The target was YutE, a bacterial HEPN domain protein: MIDKTLVRNKLKKLEQYVEELKNIRELSFEEFQKNIVIKRFIERNLELAIQQMIDVCKHIVSRLNLREPNSYADCFEILGEKRIVSEENLEKYKNMAKFRNLLIHIYDTVSDKIVFEIFKDNLSDFDSFIEEIKKAFNL

The starting binder was this nanobody, numbered sequentially rather than by an antibody scheme: EVQLVESGGGLVQPGGSLTLSCAASGFTISDNLMAWYRQAPGKKRELVAFIFGDNIIHYMDSVKGRFTISRDNAKNSVYLQMNSLRAEDTAVYYCAAINYDTGRRSWGQGTLVTVSS

Folding the sequences together gives this model.
């Protein structure tokens, strides 16, 4: 049995990090690059949001005695195999895990562009994850 | 053991097209961010385009609408379709891979593209 209280709390934190990002006003890529305070805030909130997704995934895999994941992205693959998350969204979740690893290792223009792209166009992927986990476990 | 081999460069007239190919060996391109860079004589190497995962693609402003990056996981290869070529596109083009897990950056040897009338 999963710990529903633990999962609810992690999903609530995930939601908070994403809402903080959604509250940022219209931002150009140039403004993002120039303002180190905003840039670090966006990077940190994305990292924290993705960490909640990973923690939820690892908790589910462990408590349901599923196969051992080879990586954080593979953890989401396991959720797809068990139809806990949809096939439509599975690759989006796996990409978030890969992106989190890039954030840890890379500090250059390439990472800046990926961070900005996710901030601009992919925040809804977090909402989808929250909804799918809540539905799967009646949260 | 890790190798990236570019091909497809050559001499082309303004307005022409070329397709660059990058064959990867010793690693799986799906575990990497794949990118194209270019370096014109006397200039610094600059990012042209990258592909991250299935759906995050980026182009530098001067090539938007003219260049298309794509990948073929089955052939472990990345491509750059270059259309409407201009003289300022003349450069050595480099394929690059950035490993998602380690951040290690790998480079090919480059392929020369010359756009000249």
């Amino acid at each position: 049995m999963i710990d529903k209280t633990l999962v609810r709390n992690k999903l609530k934190k995930l939601e908070q990090y994403v809402e903080e990002l959604k509250n940022i006003r219209e931002l150009s890529f140039e403004e993002f690059q120039k303002n180190i305070v905003i840039k670090r805030f966006i990077e940190r909130n994305l990292e924290l949001a993705i960490q909640q997704m990973i923690d939820v995934c690892k908790h589910i895999v462990s408590r349901l005695n599923l196969r051992e994941p080879n990586s954080y992205a593979d953890c989401f693959e396991i959720l797809g195999e068990k139809r806990i998350v949809s096939e439509e969204n599975l690759e989006k979740y796996k990409n978030m895990a890969k992106f989190r690893n890039l954030l840890i290792h890379i500090y250059d223009t390439v990472s800046d562009k990926i961070v900005f792209e996710i901030f601009k166009d992919n925040l809804s992927d977090f909402d989808s994850f929250i909804e799918e986990i809540k539905k799967a476990f009646n949260l | 053991e890790v190798q990236l081999v570019e091909s497809g460069g050559g001499l082309v007239q303004p307005g022409g097209s070329l397709t660059l190919s990058c064959a990867a060996s010793g690693f799986t391109i799906s575990d990497n961010l794949m990118a194209w860079y270019r370096q014109a004589p006397g200039k610094k190497r600059e990012l042209v385009a990258f592909i991250f995962g299935d759906n995050i693609i980026h182009y530098m402003d001067s090539v938007k609408g003219r260049f298309t990056i794509s990948r073929d996981n089955a052939k472990n290869s990345v491509y750059l379709q270059m259309n409407s070529l201009r003289a300022e596109d003349t450069a050595v083009y480099y394929c690059a891979a950035i490993n998602y897990d380690t951040g290690r950056r790998s480079w090919g040897q480059g392929t020369l593209v010359t756009v000249s009338s």

Nothing here was measured in a lab; every structure and outcome was a computed prediction.

We begin with two substitutions in the binder, L33R in CDR1 and F52Y in CDR2. L33 had rested on the target's V110 and I114, and F52 on its K98, F99, L102 and I114. The variant was predicted to lose affinity, so the starting sequence remained our working design. The new side chains could not be placed reliably. Putting a charge against hydrophobic residues was a plausible cause, but the two substitutions were not separated.

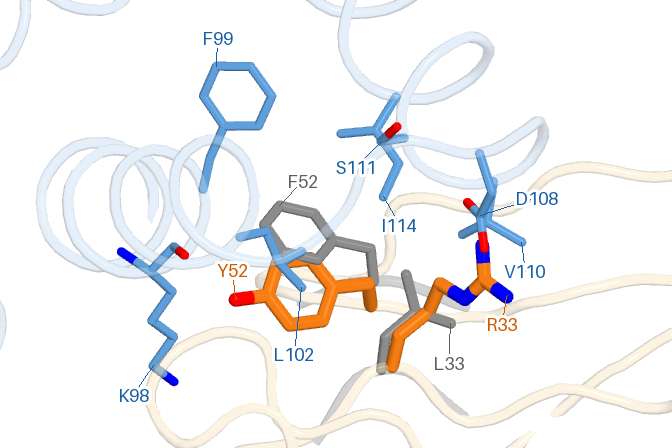
L33R and F52Y are overlaid on the earlier pose near target F99, L102, V110 and I114, with old side chains gray, new ones orange and target residues blue. The close-ups each come from a single predicted structure, whose polar contacts are dashed; the text counts only contacts that most of the models share.

Next came R105H in CDR3, where the arginine had formed a salt bridge with target D108. Against the working design, the predicted outcome was a wash, and the arginine stayed. The histidine found no lasting contact, which suggested that the bridge was dispensable.

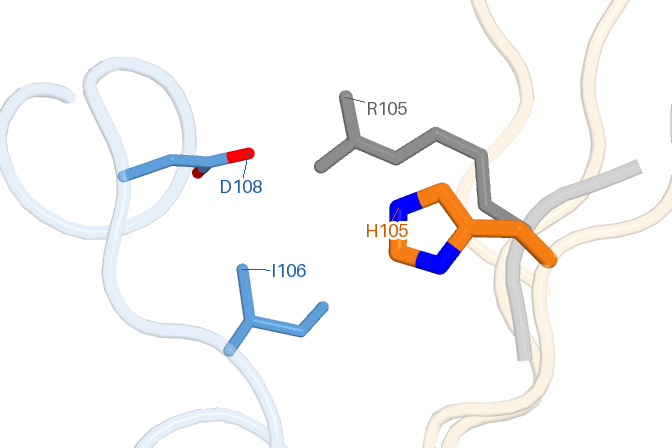
R105H is shown beside target I106 and D108.

F52R then changed the CDR2 ring that lay on target K98, F99, L102 and I114. Modelled with the target, this variant seemed a far weaker binder and was dropped. No trustworthy pose emerged, probably because this largely nonpolar patch could not repay the cost of stripping water from a charge.

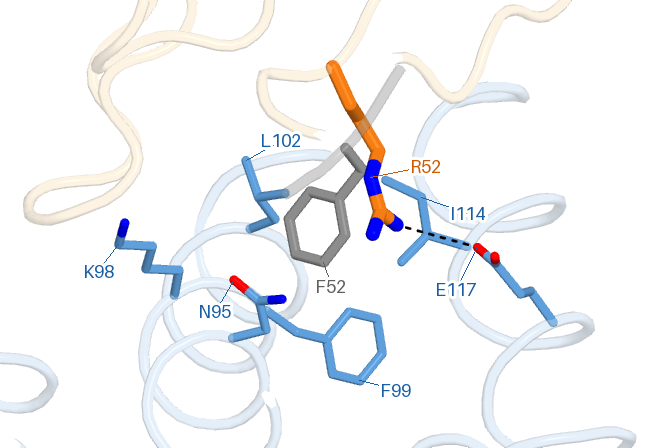
F52R is shown among target K98, F99, L102 and I114.

The next step paired H58R in CDR2 with Y100S in CDR3. H58 had leaned on target K113 and hydrogen-bonded to it, while Y100 had covered target K98 and L102. With both substitutions, the complex was expected to be less stable, and neither was kept. Its geometry was uncertain, but repulsion from K113 or loss of the tyrosine ring could have been responsible.

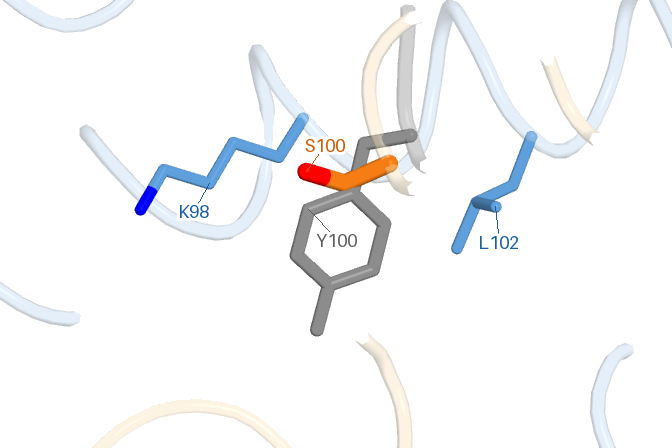
Y100S appears with target K98 and L102.

Y100K replaced that same tyrosine over target K98 and L102, this time alone. The variant was predicted to lose a great deal of affinity and was set aside. It had no dependable pose, though it plausibly gave up aromatic packing while bringing a positive charge toward the target's lysine.

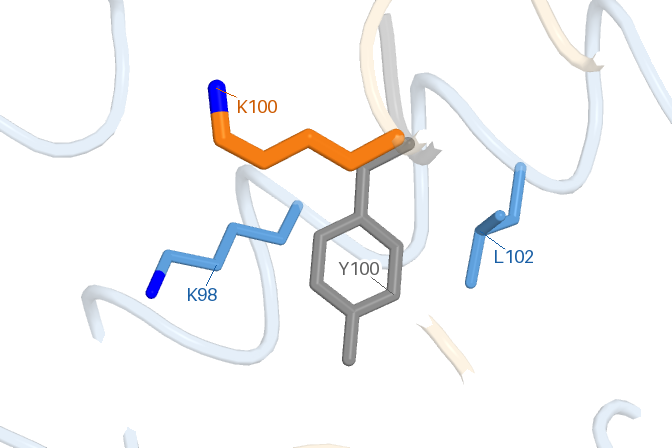
Y100K appears with target K98 and L102.

Back in CDR2, H58S removed the ring that had packed against target K113 and hydrogen-bonded to it. The computed outcome for binding was a gain, and this became the working design. The serine only grazed K113, and binder D101 lost its hydrogen bond to target N101. Those contacts did not explain the gain; perhaps a smaller residue eased crowding.

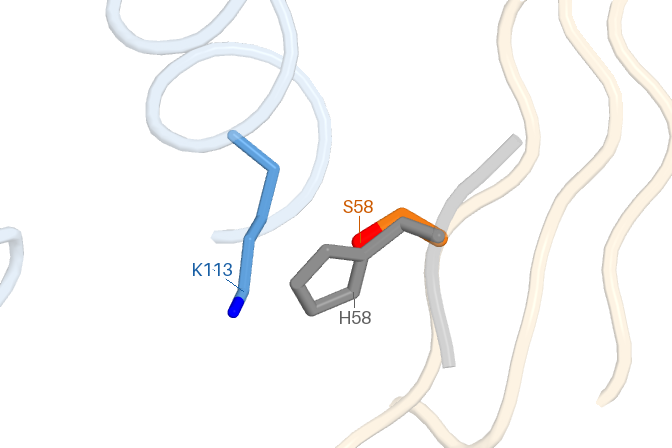
H58S is shown next to target K113.

G103E added a side chain in CDR3, where glycine had just brushed target H105. In the modelled complex it looked like a weaker binder, so the glycine stayed. Yet the glutamate hydrogen-bonded to H105 and lay against both it and target I106, while binder D101 regained its bond to N101. Lost backbone freedom or a partly buried charge may have outweighed these additions.

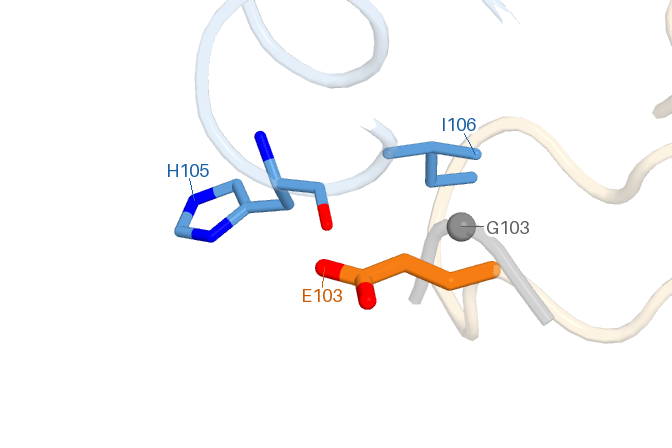
G103E is shown beside target H105 and I106.

Then came F52I, at the CDR2 phenylalanine that now touched target N95 along with K98, F99, L102 and I114. With isoleucine there, the complex was predicted to be less stable, and the substitution was discarded. Of those partners only L102 and I114 remained, and binder L33 came off target V110. The shorter, branched side chain apparently could not span the patch.

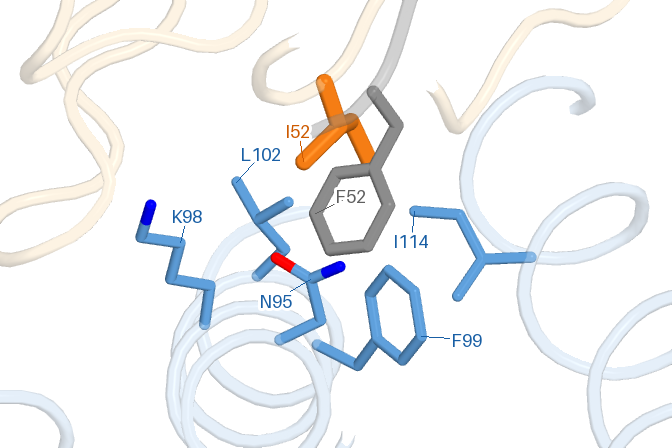
F52I is shown among target N95, K98, F99, L102 and I114.

The following step combined S58F in CDR2 with D101H in CDR3. The serine had made only glancing contact with target K113, as had the aspartate with target N101 and H105. This variant was expected to lose affinity and was not carried forward. F58 packed against K113, H101 made a backbone hydrogen bond with H105, and binder L33 and I56 reached target I114 and I118, respectively. The contacts offered no clear reason, although renewed bulk at 58 was a possibility.

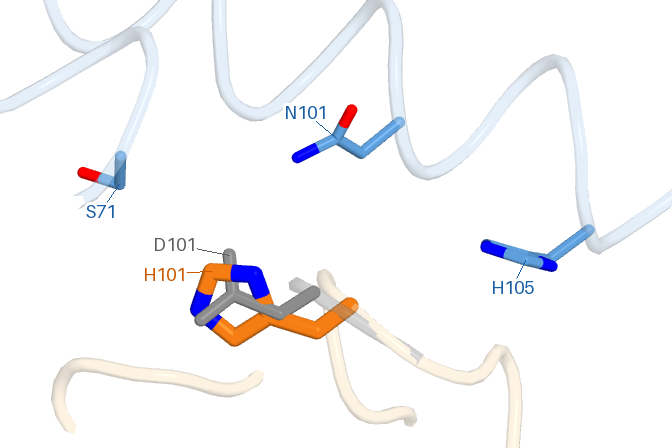
D101H appears with target S71, N101 and H105.

F52L in CDR2 was tried alongside I98Y in CDR3. F52 had spanned target N95, K98, F99, L102 and I114, and I98 had sat against target I106. Predicted binding came out about even, leaving the working design unchanged. The leucine held only N95 and F99, but the tyrosine reached V110 as well as I106, and binder L33 and I56 again picked up I114 and I118. Gains in one place may have offset losses in another.

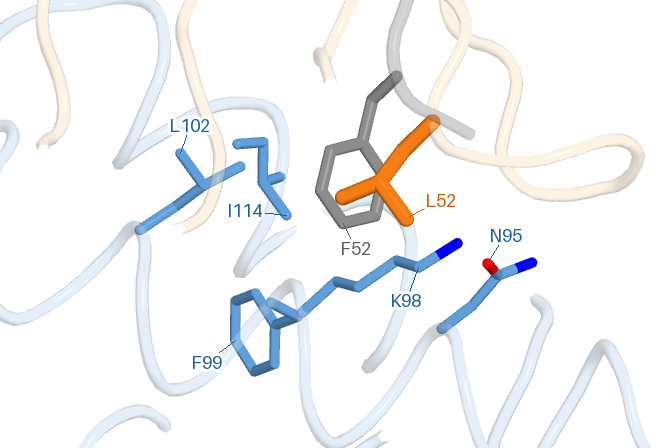
F52L is shown among target N95, K98, F99, L102 and I114.

F50V shrank a CDR2 residue that had rested on target V110, K113 and I114. As modelled, the variant seemed no different as a binder, and F50 was retained. The valine kept only I114, and binder Y100 left target L102. Meanwhile, binder I56 gained target I114 and I118, and binder I98 gained V110, so the neighbours appeared to compensate.

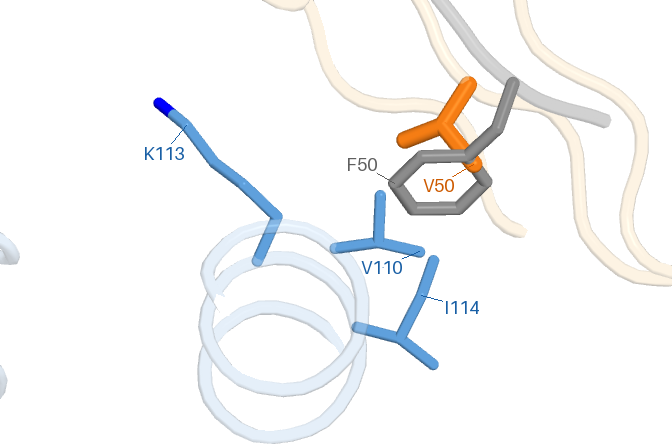
F50V appears with target V110, K113 and I114.

F52W enlarged the CDR2 ring facing target N95, K98, F99, L102 and I114. With tryptophan in place, the complex was predicted to be more stable, and F52W joined H58S in the working design. The indole lay on N95, F99 and I114, while binder I98 now met L102. The broader ring probably fitted this surface more closely, even without touching all the former partners.

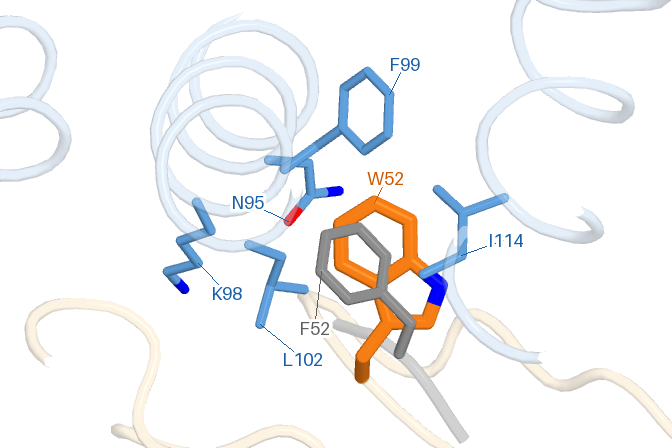
F52W is shown among target N95, K98, F99, L102 and I114.

Next were L33I in CDR1 and I56Q in CDR2. By then, L33 sat against target L102 and V110, and I56 against target N95. The pair was predicted to cost affinity and was rejected. I33 added contact with target I114, but Q56 merely skimmed N95 and E117. Binder W52 also lost N95, and binder I98 lost L102, so either substitution may have unsettled the surrounding packing.

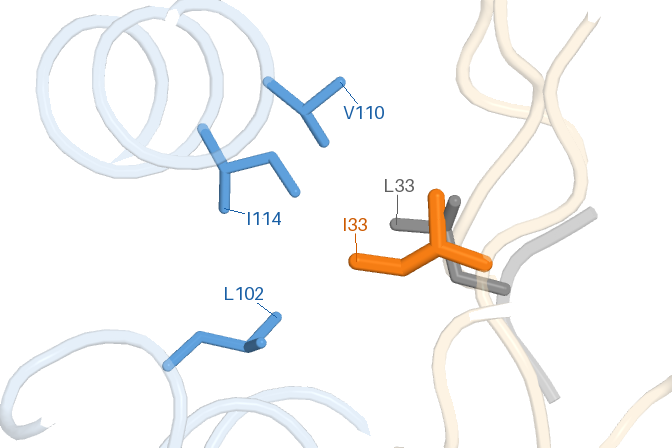
L33I appears with target L102, V110 and I114.

Another step introduced W52Y in CDR2 and G103Y in CDR3. The tryptophan had covered target N95, F99 and I114, while the glycine had scarcely reached target H105. The computed result was a large loss of binding, and the working design stood. Y52 hydrogen-bonded to the backbone of N95 and F99 and touched L102 and I114. Y103 hydrogen-bonded to target N101 and lay against it and H105. The new bonds apparently could not make up for losing the indole, the glycine or both.

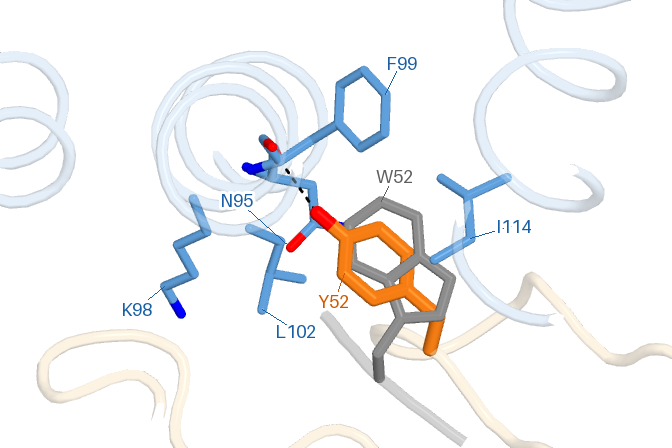
W52Y is shown among target N95, K98, F99, L102 and I114.

D54G and I56M came together in CDR2. D54 had hydrogen-bonded to target N95 but also pressed against target E91, another negative charge, and I56 had rested on N95. Modelled in complex, the variant seemed a stronger binder, and both substitutions were kept. G54 preserved a backbone hydrogen bond to N95, while M56 only brushed target N95 and N122. Elsewhere, binder I98 left L102, and binder K64 drew near the like-charged target K113. Relief of repulsion from E91 was a likely reason, though neither substitution was tested alone.

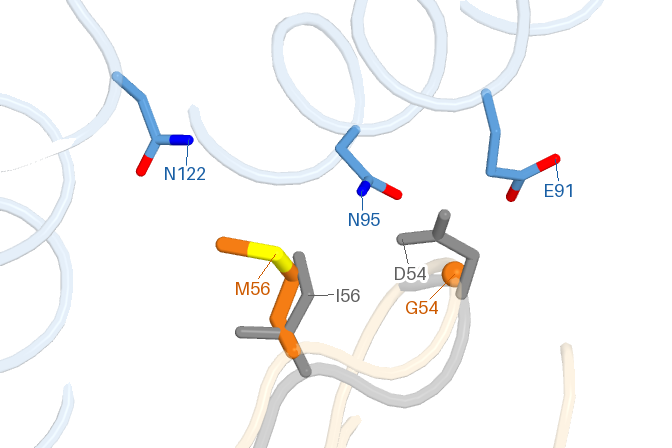
D54G and I56M appear with target E91, N95 and N122.

That made the best design overall the one carrying F52W, D54G, I56M and H58S. It was predicted to bind far better than the start, with a confidently modelled interface, and this was its sequence: EVQLVESGGGLVQPGGSLTLSCAASGFTISDNLMAWYRQAPGKKRELVAFIWGGNMISYMDSVKGRFTISRDNAKNSVYLQMNSLRAEDTAVYYCAAINYDTGRRSWGQGTLVTVSS

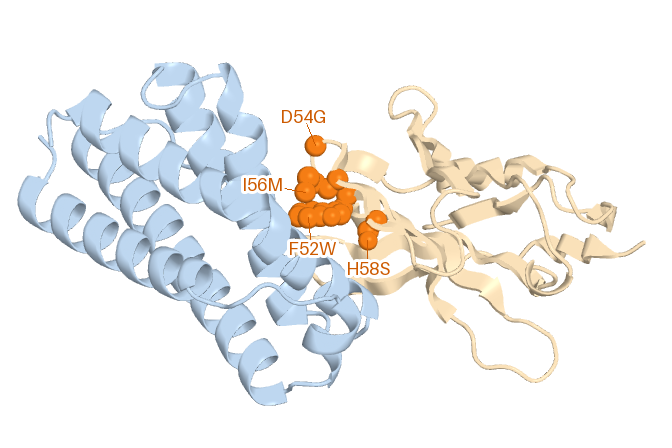
The whole final complex is shown with the target pale blue, the binder pale orange and the side chains that differ from the start as orange spheres.

So what did YutE want from a binder? The predictions favored hydrophobic coverage of its helical face, led by tryptophan at binder position 52, which finally lay on target N95, F99, I114 and I118. Binder L33, F50 and framework L47 gathered around target V110, with framework M60 on T109 and K113. In CDR3, they favored keeping the aromatic Y100 over target K98 and L102, with I98 against I106.

Around that core, the predictions favored small residues: serine at 58, which ended up hydrogen-bonded to target E117, glycine at 103, and, together with M56, glycine in place of the acid at 54. Backbone hydrogen bonds linked binder G54, Y59 and D101 to target N95, K113 and H105, respectively. The ring at 50 and the salt bridge from 105 seemed negotiable.

They argued most clearly against a positive charge at 52 or 100, and also against isoleucine at 52 and larger residues at 103. Extra contacts alone were a poor guide, since several variants added hydrogen bonds and were still predicted to bind more weakly.